A glutamate sits among the greasy side chains on a sheet of 30S ribosomal protein S6 from Treponema pectinovorum, offering both a negative charge and a backbone to hydrogen-bond with. This face of S6 is our target, and the binder is a nanobody. All structures and binding effects here are computed, not measured in an experiment.

The target sequence: MRKYELMTIFPIEEDKFKTASDAVRAVLAKFGATVDKEESYGDRDLTYVINKNKRGRFLLLTVSANPAKISEIETQLKLTNNLLKWLFVKIEDEKNN

The starting nanobody: QVQLQESGGGLVQAGGSLKLSCTASGLIFEDYAMGWFRQIARKKREFVASIIFLGLIKNYLDSVKGRFIISRDDAKNTLYLQMNSLKPEDTAVYYCAAKRGLRLRPSEDDFSYWGQGTQVTVSS

Predicted starting complex, target first:
């Protein structure tokens, strides 16, 4: 298990945000990943329009995941409705791997 | 292996503009949070600006907000700081800094890699 940071952007409409953020958590859980921390980065204007959204709700997840599963998780995130954009970054972890 | 090199410092009159550059090597640039700090002699380094997440999230020290613009060109592995409406109080050594990840922390302790610094001097 390695530590990752996953930044996500959702629509600002509350129902779309909740459904999509729950779907992201479900994808993570499906592949044995855990969300260790969640930080809201708020609603922000987007540099460019994404799927007809001019603003987005930014959520940073700190995730423990199996490196071998990251590609599969990313494939499922691509298929997640109302997930406007995302980026996984592997971070240096104090836990030895 | 990560190396950061600043350029573009110099002497400028108050009200003027200057653009700093920082070229990075030895990293996958988009994976890194990038920032600018400045140091006035005998003081702790002060956070100036940061940029993360492909440039979608930018943060600024309140006193430079509206005057300074941080940007990045991931294809060139280069971080920029456009400094406009410069004031004598902006006189400092400016440092480029990097850390792996997407977390926002305006503390010098959060950044792992640093450039050598470039002097900016703003005269009256």
């Amino acid at each position: 298990m390695r530590k990752y940071e996953l930044m996500t952007i959702f629509p600002i409409e509350e129902d779309k945000f909740k459904t999509a953020s729950d779907a992201v958590r479900a994808v993570l859980a499906k592949f044995g990943a855990t969300v260790d921390k969640e930080e809201s980065y708020g609603d922000r204007d987007l540099t460019y329009v994404i799927n007809k959204n001019k603003r987005g709700r930014f959520l940073l997840l700190t995730v423990s995941a199996n490196p071998a599963k990251i590609s599969e998780i990313e494939t499922q995130l691509k298929l997640t409705n109302n997930l406007l954009k995302w980026l996984f970054v592997k971070i240096e972890d104090e836990k030895n791997n | 292996q990560v190396q950061l090199q600043e350029s573009g410092g110099g002497l400028v009159q108050a009200g003027g503009s200057l653009k700093l550059s920082c070229t990075a090597s030895g990293l996958i640039f988009e994976d890194y949070a990038m920032g600018w700090f400045r140091q006035i002699a005998r003081k702790k380094r002060e956070f100036v600006a940061s940029i993360i997440f492909l440039g979608l999230i930018k943060n600024y020290l309140d006193s430079v907000k509206g005057r300074f613009i941080i940007s990045r060109d991931d294809a060139k592995n280069t971080l920029y700081l456009q400094m406009n409406s410069l004031k004598p109080e902006d006189t400092a050594v400016y440092y480029c800094a990097a850390k792996r990840g997407l977390r926002l922390r305006p503390s010098e302790d959060d950044f792992s890699y640093w450039g050598q610094g470039t002097q900016v001097t703003v005269s009256s």

Numbering runs sequentially along each chain, with no antibody scheme. In the starting model, the binder's CDR2 loop lays Phe53, Leu54, Leu56 and Ile57 across a patch that includes target Met7, Ile9, Phe58 and Leu87. CDR3 makes backbone hydrogen bonds to that glutamate, target Glu5, and to target Tyr41, while CDR1 rests Asp31 on target Val89. Each variant is made from, and compared with, the best design so far, which we call the reference.

Changing Gly101 to Arg in CDR3 gives a variant whose predicted binding underperforms the reference. The glycine only grazes target Glu5, Val89 and Ile91, whereas arginine presses against Glu5 and forms a salt bridge. Other contacts come and go, with binder Asp31, Leu56 and Ile57 each losing some packing, so fitting the side chain in may disturb the wider interface.

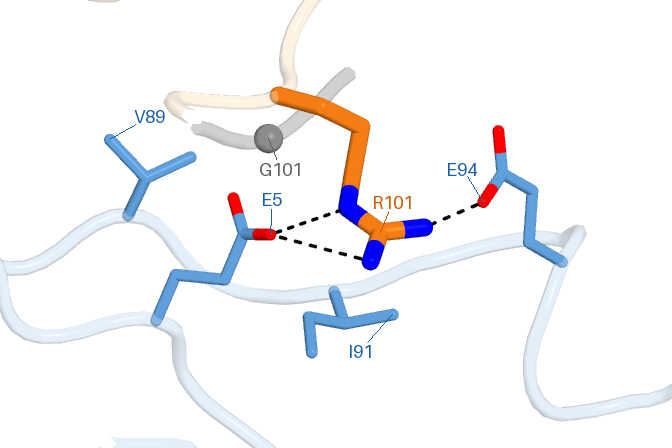
Binder Gly101 to Arg beside target Glu5, Val89, Ile91 and Glu94, with the old residue in gray, the new one in orange and the target's residues in blue. Only one of the repeated predictions is pictured each time, with dashes for its possible hydrogen bonds; a bond that most other predictions lack is treated as absent in the text.

Ile57 to Leu, in CDR2, leaves predicted binding essentially unchanged. Leucine keeps the contacts with target Tyr41 and Arg44 but gives up Met7 and Phe58, which suggests some tolerance in hydrophobic shape here. The isoleucine stays.

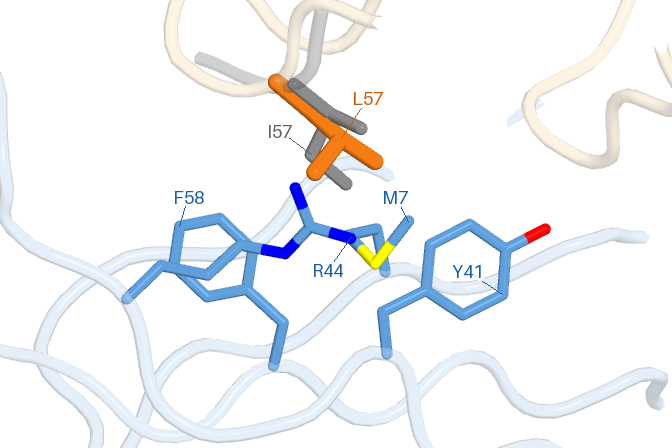
Binder Ile57 to Leu, with target Met7, Tyr41, Arg44 and Phe58.

Following Lys58 to Thr in CDR2, the target is expected to be bound about as well as by the reference. Either side chain only brushes target Arg44, so there is probably little to gain or lose, and the mutation is set aside.

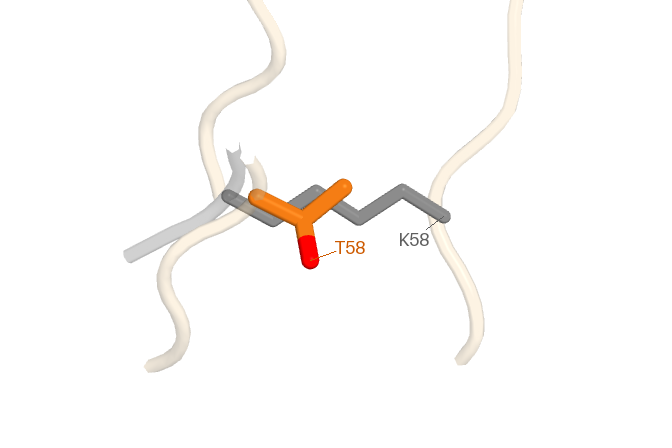
Binder Lys58 to Thr, with no target residue near enough to draw.

With Glu30 to Arg in CDR1, the variant outperforms the reference in predicted binding. Both residues merely skim target Leu87, and binder Leu104 loses its backbone hydrogen bond to target Tyr41, so the contacts don't explain the gain. A longer-range effect of reversing the charge is possible. This variant becomes the reference.

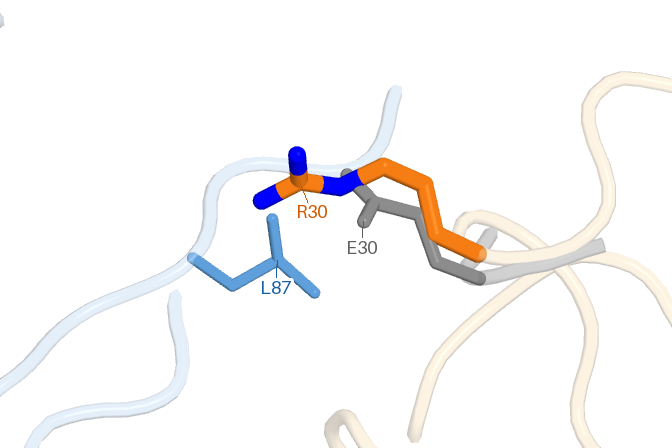
Binder Glu30 to Arg, next to target Leu87.

Leu56 to Phe, in CDR2, strengthens modelled binding. Leucine lies against target Phe58 and Lys85. Phenylalanine keeps both and also reaches target Ile9 and the loop residues Leu46, Tyr48 and Ile50. The broad ring appears to fill a hydrophobic space between sheet and loop that leucine cannot span, and it is carried forward.

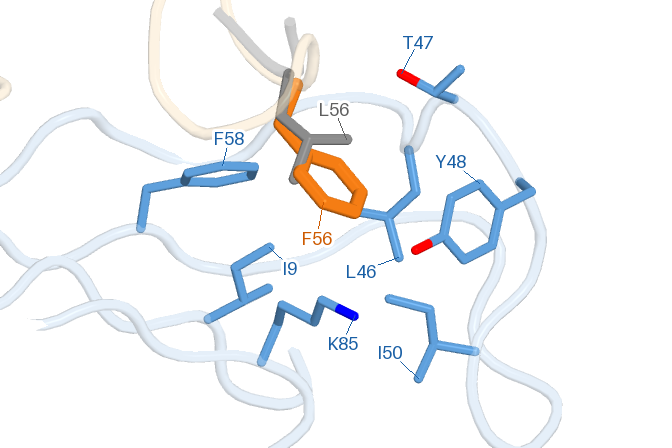
Binder Leu56 to Phe among target Ile9, Leu46, Tyr48, Ile50, Phe58 and Lys85.

After Asp31 to Asn in CDR1, the nanobody is predicted to hold the target about as well as the reference does. The amide sits on target Val89 just as the similarly sized acid does, so removing the charge alone seems to achieve little. The reference is unchanged.

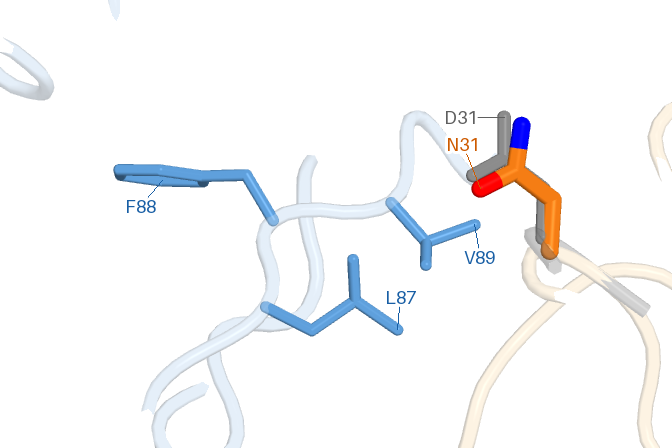
Binder Asp31 to Asn, with target Leu87, Phe88 and Val89.

The Asp31 to Phe variant beats the reference in computed binding. The ring extends this position's contact from target Val89 to Leu87, and binder Arg100 also settles against that valine. Since asparagine makes no clear difference, the benefit probably comes from covering these nonpolar side chains with a larger hydrophobic surface. Phe31 joins the reference.

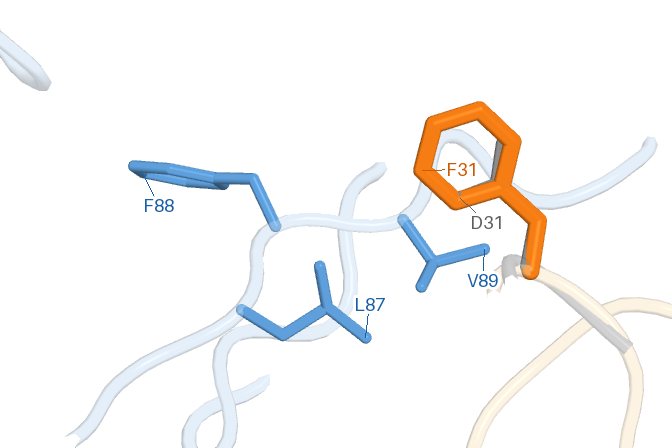
Binder Asp31 to Phe, with target Leu87, Phe88 and Val89.

Arg103 to Tyr, in CDR3, weakens predicted binding. Arginine forms salt bridges with target Glu5 and Glu39 and a hydrogen bond with Thr62, though it also lies near the target's positive Lys37. Tyrosine keeps the backbone hydrogen bond to Glu5 and leans on target Glu39 and Leu60, but loses the polar side-chain links. Pairing with the acids seems worth more than escaping the lysine, and arginine remains.

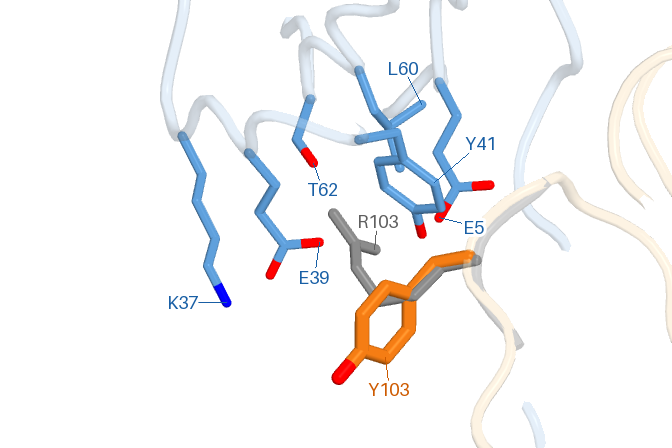
Binder Arg103 to Tyr amid target Glu5, Lys37, Glu39, Tyr41, Leu60 and Thr62.

Following Gly101 to Leu, the target is expected to be bound far worse than by the reference. Leucine turns glycine's glancing contacts with target Glu5 and Ile91 into real packing, which by itself doesn't account for the drop. It may crowd the loop or screen the glutamate from water without offering it a partner.

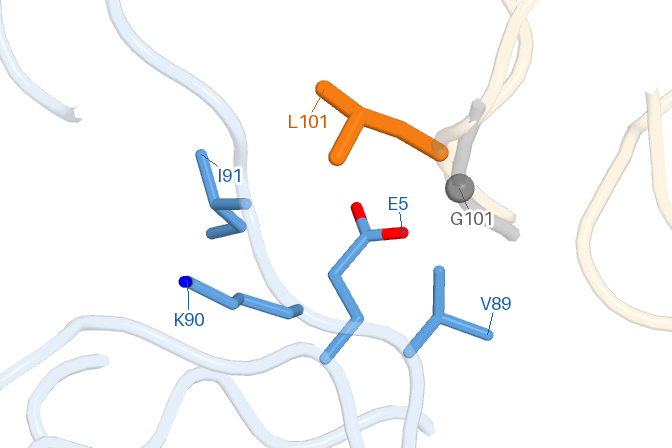
Binder Gly101 to Leu, with target Glu5, Val89, Lys90 and Ile91.

Mutating Phe53 to Gly in CDR2 yields predicted binding that falls short of the reference. The ring nestles among target Met7, Ile9, Phe58, Lys85, Trp86 and Leu87, while glycine makes no lasting contact. Neighbouring binder Leu54 picks up target Met7 and Lys85, but apparently cannot replace a ring in the middle of the hydrophobic patch.

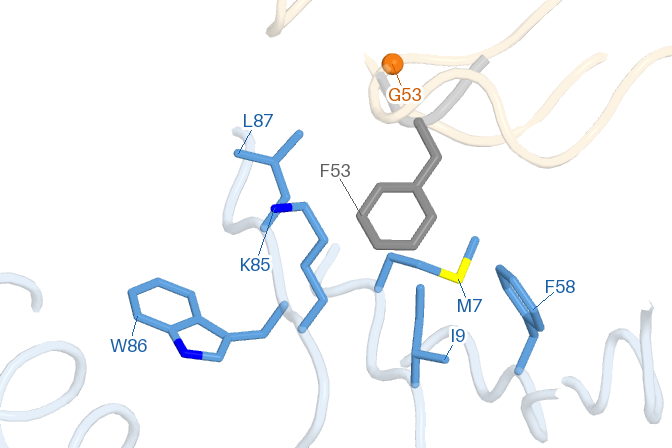
Binder Phe53 to Gly, with target Met7, Ile9, Phe58, Lys85, Trp86 and Leu87.

Arg30 to Lys leaves modelled binding about where it is. Lysine makes firmer contact with target Leu87 and preserves the positive charge, consistent with charge mattering more than exact shape here. The reference keeps its arginine.

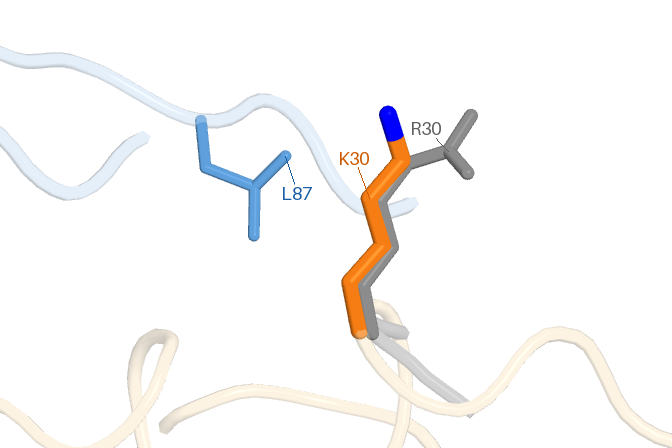
Binder Arg30 to Lys, next to target Leu87.

With Gly101 to Asp, the nanobody is predicted to bind far worse than the reference. Where glycine makes only light contact, aspartate places a negative charge close to target Glu5. Repulsion between the acids probably adds to the cost of accommodating a side chain.

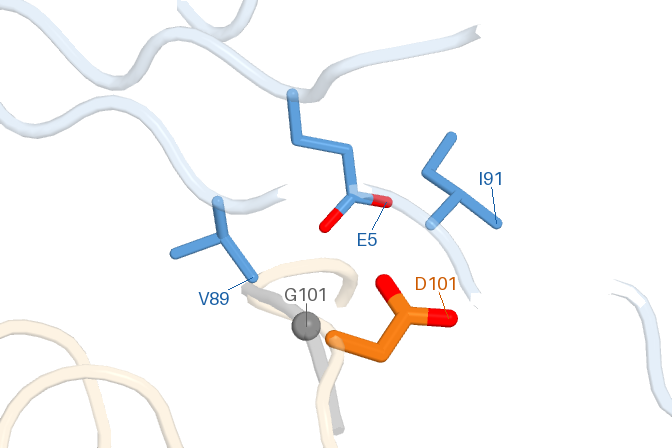
Binder Gly101 to Asp, with target Glu5, Val89 and Ile91.

The Gly101 to Arg variant, now built on the updated reference, again trails in computed binding. Arginine forms its salt bridge with target Glu5 and lies against Ile91, while binder Arg100 slips off target Val89. The favourable charge may explain why it costs less than leucine or aspartate, but all three point to a need for glycine's small size or backbone flexibility.

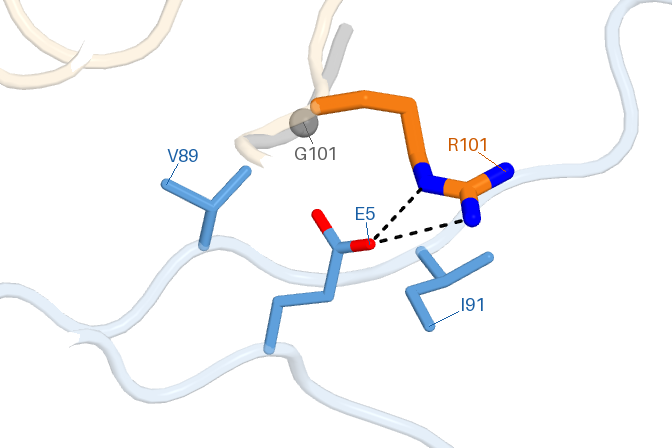
Binder Gly101 to Arg, with target Glu5, Val89 and Ile91.

Phe56 to Ala greatly weakens predicted binding. Alanine's methyl group reaches only target Phe58, abandoning Ile9, Lys85 and the loop residues Leu46, Thr47, Tyr48 and Ile50. Together with the leucine result, this suggests that the position rewards a hydrophobic side chain big enough to bridge sheet and loop.

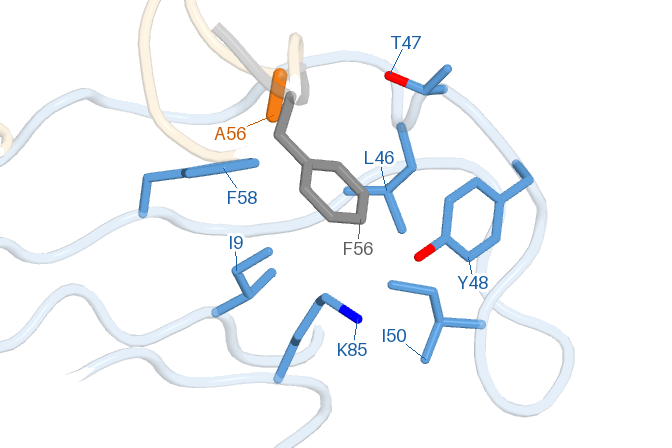
Binder Phe56 to Ala among target Ile9, Leu46, Thr47, Tyr48, Ile50, Phe58 and Lys85.

After Phe53 to Tyr, the target is expected to be bound less well than by the reference. Tyrosine adds just a hydroxyl, yet it holds none of phenylalanine's contacts steadily, and binder Leu54 takes up target Met7, Ile9 and Lys85. The pocket may lack either the room or a hydrogen-bond partner for that polar tip. Phenylalanine stays.

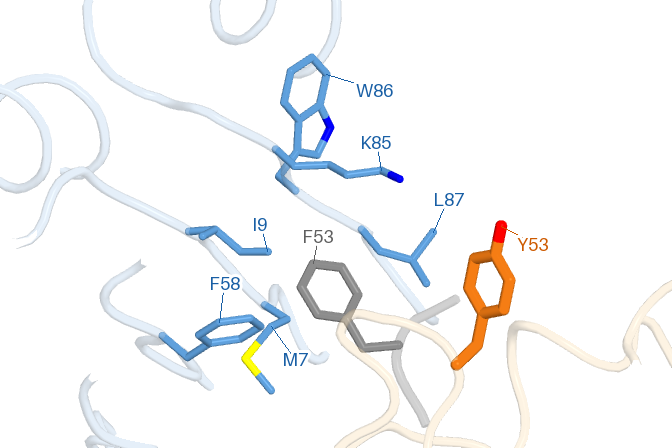
Binder Phe53 to Tyr, with target Met7, Ile9, Phe58, Lys85, Trp86 and Leu87.

The Arg30 to Leu variant underperforms the reference in modelled binding. Leucine sits more firmly on target Leu87, while binder Leu54 loses that contact and binder Phe53 loses target Trp86. Lysine also rests on Leu87 without a penalty, so the missing positive charge or the reshuffled packing is a likelier cause than the new contact itself.

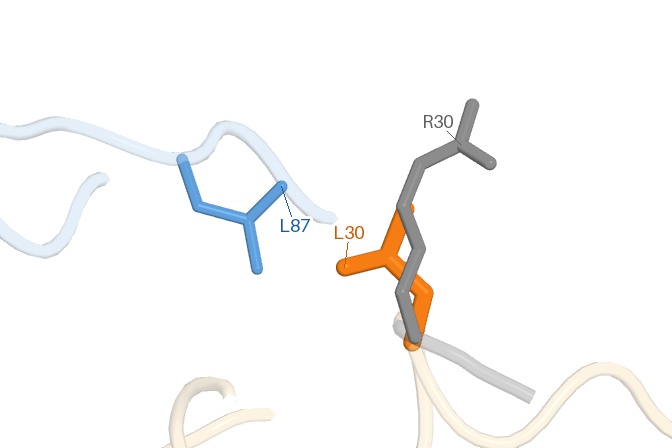
Binder Arg30 to Leu, next to target Leu87.

Pro106 to Thr, in CDR3, strengthens predicted binding. Neither residue makes sustained contact with the target, but nearby positions change. Binder Leu104 regains its backbone hydrogen bond to target Tyr41 and packs against it, binder Leu102 reaches target Leu87, and binder Arg103 gives up its backbone hydrogen bond to target Glu5. Removing proline's rigid ring may let the loop settle better along the sheet. The mutation is kept.

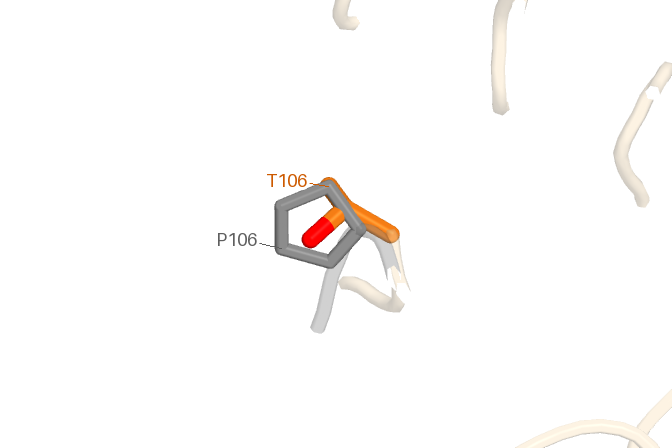
Binder Pro106 to Thr, with no target residue near enough to draw.

The best design overall combines Glu30 to Arg, Asp31 to Phe, Leu56 to Phe and Pro106 to Thr. It is predicted to bind far better than the starting nanobody, and its interface is modelled with confidence.

The final sequence: QVQLQESGGGLVQAGGSLKLSCTASGLIFRFYAMGWFRQIARKKREFVASIIFLGFIKNYLDSVKGRFIISRDDAKNTLYLQMNSLKPEDTAVYYCAAKRGLRLRTSEDDFSYWGQGTQVTVSS

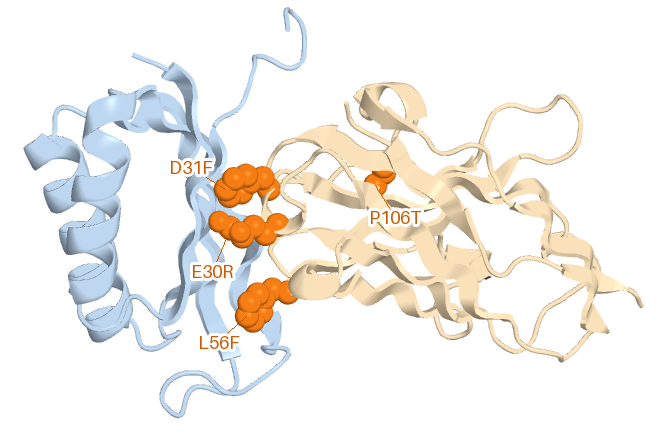
The whole final complex, with the target in pale blue, the binder in pale orange and the side chains that differ from the start as orange spheres.

For this target, the predictions favor phenylalanines over the hydrophobic surface: binder position 53 in the patch around target Met7, Ile9 and Leu87, position 56 between the sheet and the target's Leu46 to Io50 loop, and position 31 on target Val89. Binder position 57 accepts either isoleucine or leucine. In CDR3, they favor Arg103 paired with target Glu5 and Glu39, flanked by binder Leu102 and Leu104 making backbone hydrogen bonds to the sheet, with threonine over proline at 106. At the rim, binder position 30 does best with a positive side chain.

The changes to avoid, by the same predictions, are shrinking the binder's rings at 53 or 56, adding a hydroxyl at 53, and trading away the positive charge at 30 or 103. Binder position 101 is best left as glycine, even when a replacement offers extra packing or a salt bridge.